Q: How does a small binder grip a surface where exposed leucines and a tyrosine lie among arginines and glutamates? The site belongs to a DUF4304 domain-containing protein from Mycobacteriaceae.

Target: MQEFLTKVRRIVEPLLSELGFQVDEFDADVDDWGRTGAVVYFRSVDCKIQNYDSSREGSINCMIAPLHALNVFGPHDQSGMWQYLPRFGLRQGVPLDAVRETALPDFPTTDQFLESVRGRIERYFPIAHAGILQMRGAEYWHPRP

Starting minibinder: MTQKELIEKIVKAFGFSDFETMLSFAPLDAQEKLEELYNSPPSEEDASPEFKEAVKKAFSLKKATGNAVLAVDYFWDLVGAQ

Predicted structure:
């Protein structure tokens, strides 16, 4: 029921609080194309992060967005404002080997997923934060040489 | 392999039910370009070496992260920069 929110607040929120975020909104009963999803939205003075559970995507994950972005469940966002954090590392030339995720078991627990999300935020937030402040649209992802 | 065949390989290998489902995860402007690349008439010629390399990198990222949508975003970043 609210177990996802409780675990996000225990596992991920302490790091996000250190980075200047506070819980903005949550929804424990997202309609994820006929399956139940959940999301916690965090906001800071200049950007947003969401941490979600998507049955359709098959994962618990996170995305970052500009402060003016609407709180939209990440798998449903079509505005291009919500982005996976490692994408910013890839844009700056981080090698594919360096973006390797810690292996998860075949059927990860919620805790295991959230610990992986926490590590991803810790690793990628500096470059993703800088990138999200500069992102104005699709041109950001396809700059002229 | 042609561009369409390679895109279909991504769709299948990344676990999407069809091309339209894969597109539904992308922003509208990315969807337009991806549709353009996919809906080109089947070509008798192979996709360019640059396109093939982008496909290879997308597969590598999918394997490294387990994130199909991120891998499609990256694929789009690579081919959209052409």
């Amino acid at each position: 029921m609210q177990e996802f929110l409780t675990k996000v607040r225990r596992i991920v929120e302490p790091l996000l609080s250190e980075l200047g975020f506070q819980v903005d909104e949550f929804d424990a009963d997202v309609d994820d194309w006929g399956r139940t999803g959940a999301v916690v939205y965090f906001r800071s003075v200049d950007c947003k992060i969401q941490n979600y559970d998507s049955s359709r995507e098959g994962s618990i994950n996170c995305m970052i967005a500009p402060l003016h972005a609407l709180n939209v469940f990440g798998p449903h966002d079509q505005s291009g404002m919500w982005q996976y954090l490692p994408r910013f590392g890839l844009r700056q030339g981080v090698p594919l080997d360096a973006v390797r995720e810690t292996a998860l078991p075949d059927f990860p627990t919620t805790d295991q997923f959230l610990e992986s999300v926490r590590g991803r935020i810790e690793r990628y937030f500096p470059i993703a934060h800088a990138g999200i402040l500069q992102m104005r649209g699709a041109e950001y992802w396809h700059p002229r040489p | 392999m042609t561009q369409k065949e390679l895109i279909e390989k991504i769709v299948k290998a990344f676990g999407f039910s069809d091309f339209e489902t894969m597109l539904s995860f992308a922003p509208l402007d990315a969807q337009e370009k991806l549709e353009e690349l996919y809906n080109s008439p089947p070509s008798e010629e192979d996709a360019s070496p640059e396109f093939k390399e982008a496909v290879k990198k997308a597969f590598s990222l999918k394997k490294a992260t387990g994130n199909a949508v991120l891998a499609v975003d990256y694929f789009w970043d690579l081919v959209g920069a052409q």

A: It has to cover greasy side chains without stranding the charges beside them. Every structure and outcome here is a computer prediction, with nothing measured.

Q: I'll name binder mutations, each made on the best design so far. What does F25W do in helix 2, where the phenylalanine rests on target R56?

A: Predicted binding is about unchanged, so F25 stays. Tryptophan also reaches target E57 and P75, to no evident benefit.

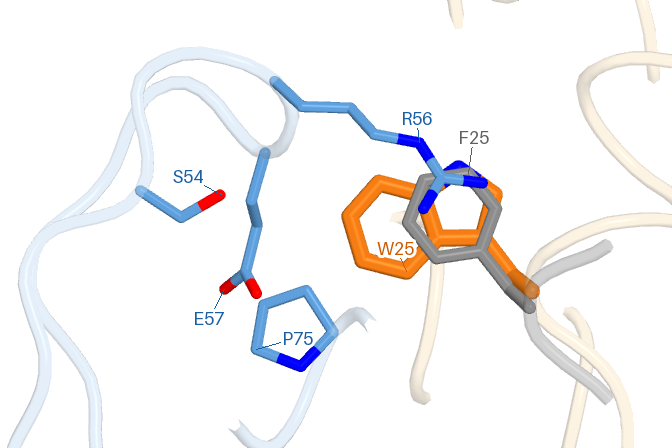
F25W near target R56, E57 and P75, with the old side chain gray, the new one orange and target residues blue. Dashes in these pictures mark polar contacts in a single prediction; some don't hold up in repeat predictions, and the text doesn't count them.

Q: And A26L, at a loop alanine that grazes target Q78?

A: It is predicted to improve binding and is carried forward. Leucine only brushes target D77 and Q78, so the contacts don't explain the gain.

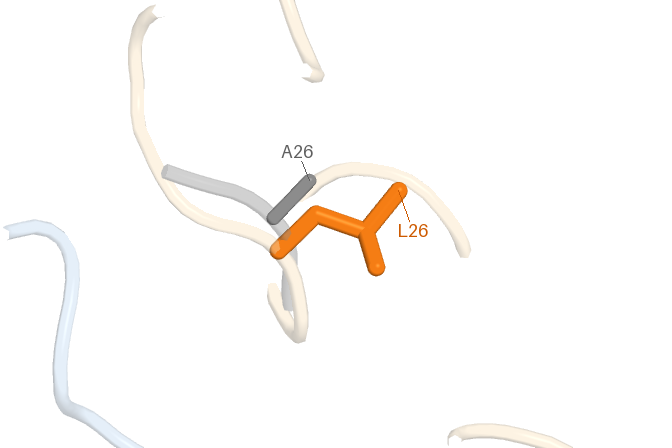
A26L, with no target residue near enough to draw.

Q: Helix 4's L61 lies against target L90 and L96, and helix 5's V69 against target Y84. What about L61W with V69E?

A: The calculation strongly disfavors this mutant and gives no reliable pose. Tryptophan may crowd the leucines, though either mutation could be responsible.

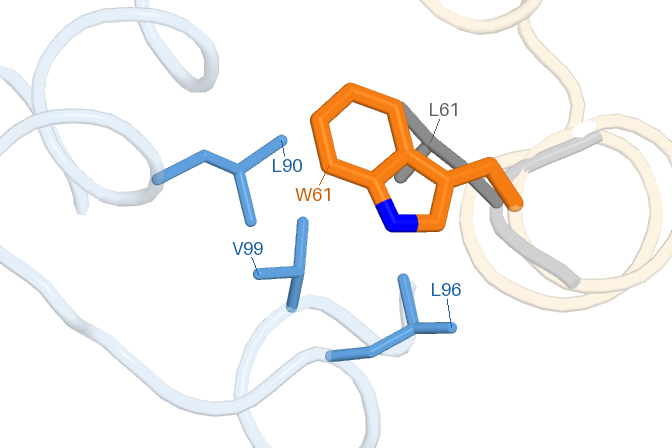
L61W among target L90, L96 and V99.

Q: What of T21D with D73L? T21, in helix 2, skims target R56, while D73, in helix 5, meets target R87.

A: The pair is predicted to boost binding greatly, and both are kept. D21 forms a salt bridge with R56, and L73 lies against target Y84 and R87, though binder D77 leaves target W141. Charge pairing and nonpolar contact may both contribute.

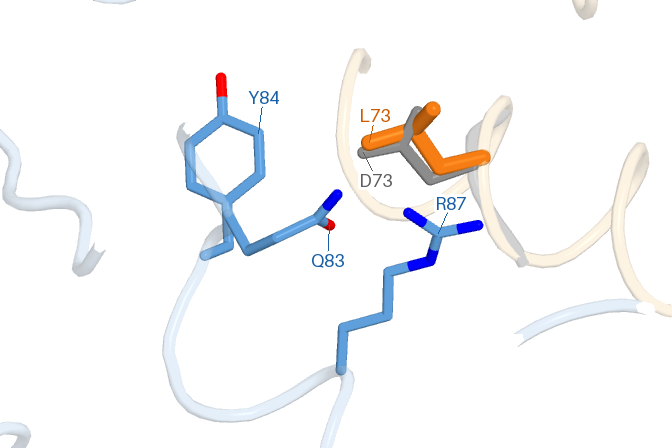
D73L beside target Y84 and R87.

Q: A64K with D77S? Helix 4's A64 touches target R100 and shares a backbone hydrogen bond with target E101. Helix 5's D77 pairs with target R87 and hydrogen-bonds to target H142.

A: They are predicted to destabilize the complex severely. The binder sits differently, with K64 bonding to the target backbone at D97 and V99. S77 lacks the salt bridge, plausibly part of the cost.

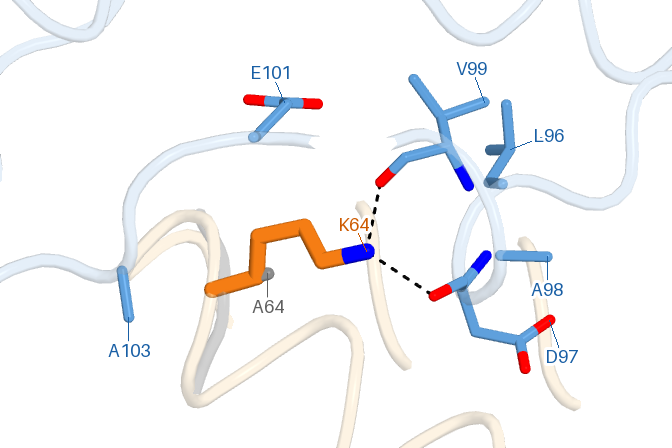
A64K near target D97, V99 and E101, with the old binder overlaid on the new pose.

Q: Helix 4's K57 brushes target L96, and L73 covers target Y84 and R87. How do K57F and L73R fare?

A: Binding is predicted to diminish sharply, and no pose is dependable. R73 might repel R87, but its effect isn't isolated.

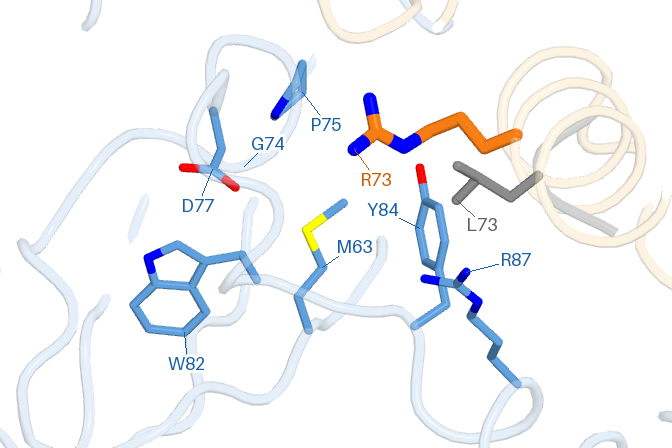
L73R near target Y84 and R87.

Q: Suppose A64E, by target R100 and E101, comes with Y74T, replacing a helix 5 ring on target L90 and L96?

A: That is disfavored by the calculation. E64 keeps the backbone bond and adds a salt bridge to R100, but T74 hardly reaches L90. Uncovering the leucines probably outweighs the new charge pair.

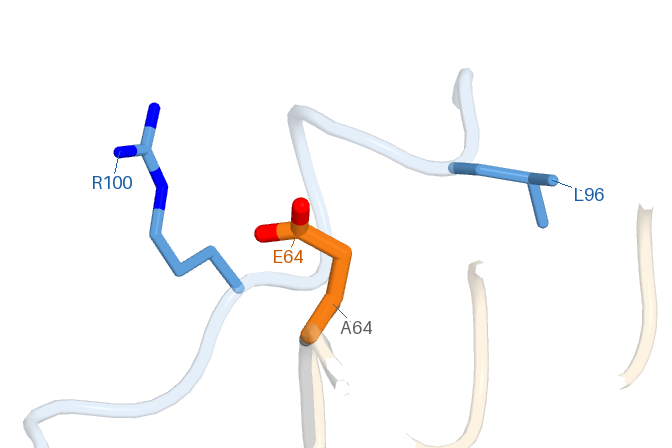
A64E beside target L96 and R100.

Q: And D21S with Q31F? D21 pairs with target R56, while Q31, in helix 3, grazes target Q78.

A: These are predicted to impair binding. Serine gives up the salt bridge and F31 finds no lasting partner, which suggests the charge at 21 matters.

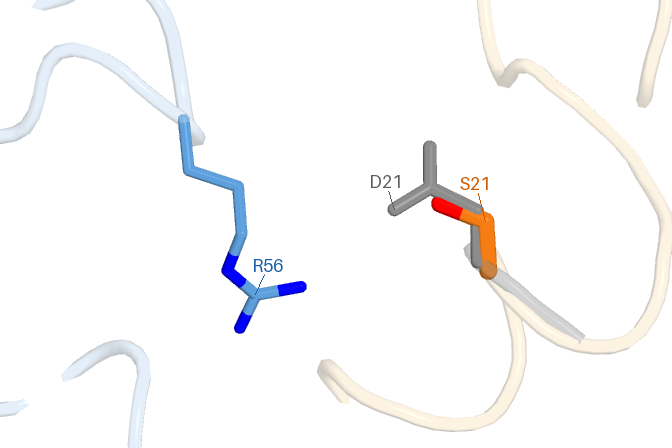
D21S beside target R56.

Q: Helix 2's S24 touches target W33 and hydrogen-bonds to target R56. What if S24M joins V69Q, on target Y84?

A: The calculation heavily disfavors them. Q69 retains Y84 and reaches target E57, while M24 only skims target P75 and Q78. Losing serine's compact hydrogen bond may be the larger problem.

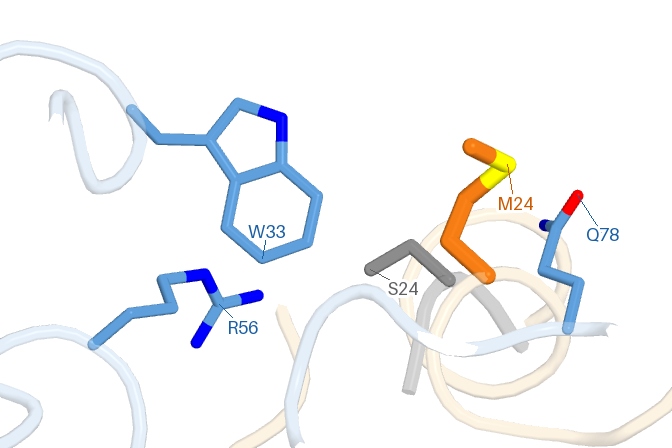
S24M near target W33, R56 and Q78.

Q: How about N67Y, at a loop residue against target Y84, with Y74K, over target L90 and L96?

A: A large destabilization is predicted, with no trustworthy pose. Lysine would suit the leucines poorly, and tyrosine may crowd the loop.

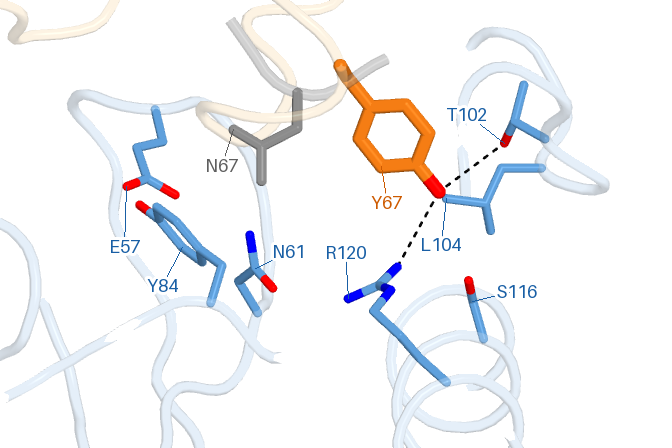
N67Y near target E57, N61 and Y84.

Q: Helix 5's L70 nestles among target Y84, P86 and R87. What does L70F do alongside S24D, at the serine bonded to target R56?

A: The mutant is predicted to diminish binding. D24 loses that bond despite its complementary charge. F70 adds target L90, but binder L73 loses R87, hinting that the ring disturbs its neighbors.

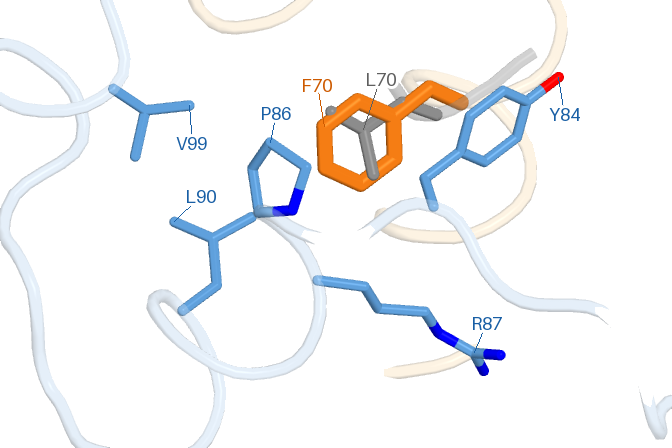
L70F among target Y84, P86, R87 and L90.

Q: In helix 5, binder W76 leans on target H142 and binder G80 grazes it. What about W76I with G80Y?

A: Together they are predicted to stabilize the complex, and both are kept. Y80 takes over H142 as I76 recedes, and binder P27, D29 and K33 gain target Q78, A138 and H142, respectively. A ring may be better placed at 80, though neither mutation appears alone.

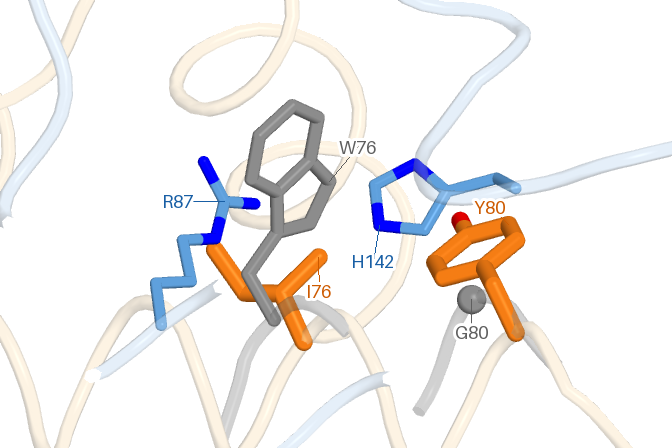
W76I and G80Y near target R87 and H142.

Q: And N67M with L70Y, where both original residues touch target Y84?

A: They are predicted to impair binding badly. M67 keeps Y84, while Y70 adds target L90 and a hydrogen bond to the backbone of target P86. Binder D77 loses a regained contact with target W141. These contacts hardly explain so large a drop.

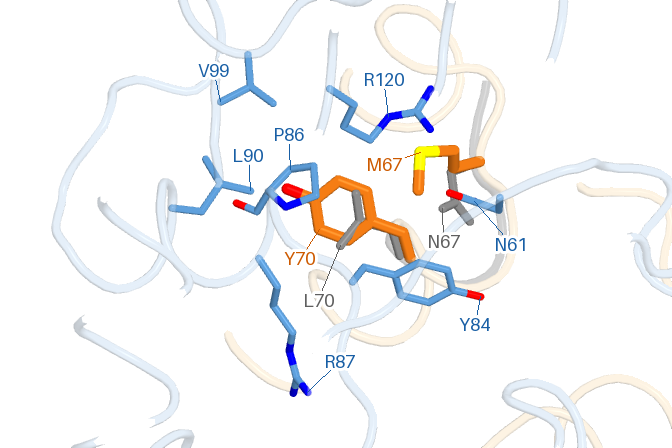
L70Y and N67M near target Y84, P86 and L90.

Q: What happens with V69E and L73E? Both positions cover target Y84, and L73 also meets target R87.

A: The calculation is roughly indifferent, so neither is kept. E73 forms a salt bridge with R87, while E69 sits near the like-charged target E57. Attraction and repulsion may cancel.

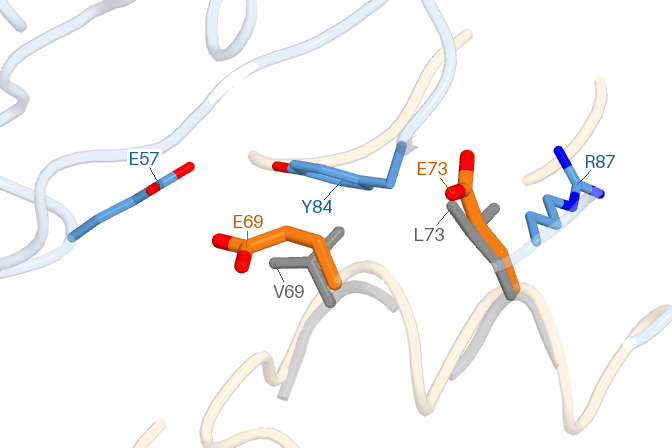
L73E and V69E near target E57, Y84 and R87.

Q: N67F with V69I, again two neighbors of target Y84?

A: This pair is strongly disfavored by the calculation. The pose shifts, F67 meets target L96 and R100, and binder A64 loses its backbone bond to target E101. Since I69 still touches Y84, the ring seems the likelier cause.

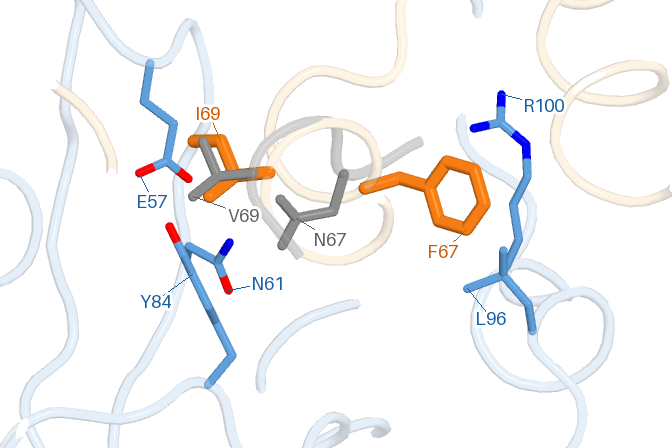
N67F and V69I near target Y84, L96 and R100.

Q: Helix 3's L28 contacts target Q78, including a backbone hydrogen bond. What of L28A with L61R, on target L90 and L96?

A: Predicted binding diminishes steeply, leaving the pose uncertain. Alanine could still make a backbone bond, so suspicion falls on placing a charge against leucines.

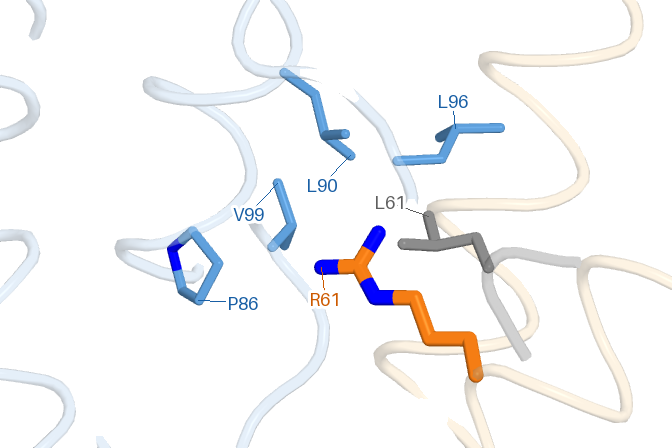
L61R among target P86, L90, L96 and V99.

Q: And Y74S with I76A? Y74 covers those same leucines, while I76 brushes target H142.

A: They are predicted to destabilize the complex. S74 scarcely reaches target L90, A76 has no steady partner, and binder P27 and K33 lose contacts. As with Y74T, a small polar residue probably leaves the leucines exposed.

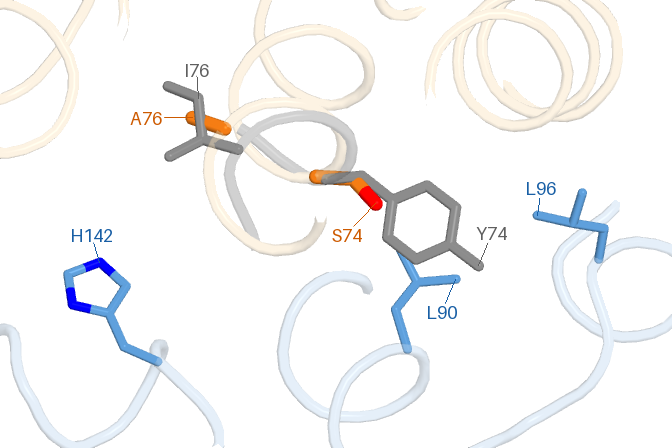
Y74S and I76A near target L90, L96 and H142.

Q: Which design comes out best overall?

A: The one carrying T21D, A26L, D73L, W76I and G80Y. It is predicted to improve binding greatly over the start, with a confidently modelled interface.

Its sequence: MTQKELIEKIVKAFGFSDFEDMLSFLPLDAQEKLEELYNSPPSEEDASPEFKEAVKKAFSLKKATGNAVLAVLYFIDLVYAQ

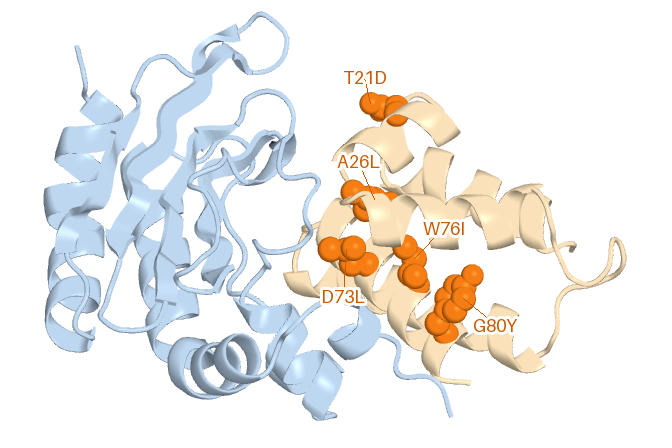
The final complex, with the target pale blue, the binder pale orange and side chains that differ from the start as orange spheres.

Q: So what does this target want from a binder?

A: The predictions favor a hydrophobic center, with binder L61 and Y74 on target L90 and L96, and binder L70 and L73 on target Y84 and R87. Around it, they favor acidic D21 and D77 facing target R56 and R87, a small hydrogen-bonding S24, a compact N67, leucine at 26, and Y80 against target H142 with I76 nearby. Binder L28 and A64 supply backbone bonds to target Q78 and E101. Glutamates at 69 and 73 are tolerated together.

The calculation disfavors mutants with bulkier residues at binder 24, 61, 67 or 70, positive charge at 61, 64, 73 or 74, a small residue at 74, or serine replacing the acid at 21 or 77. Because most mutations come in pairs, these preferences for single positions remain inferences.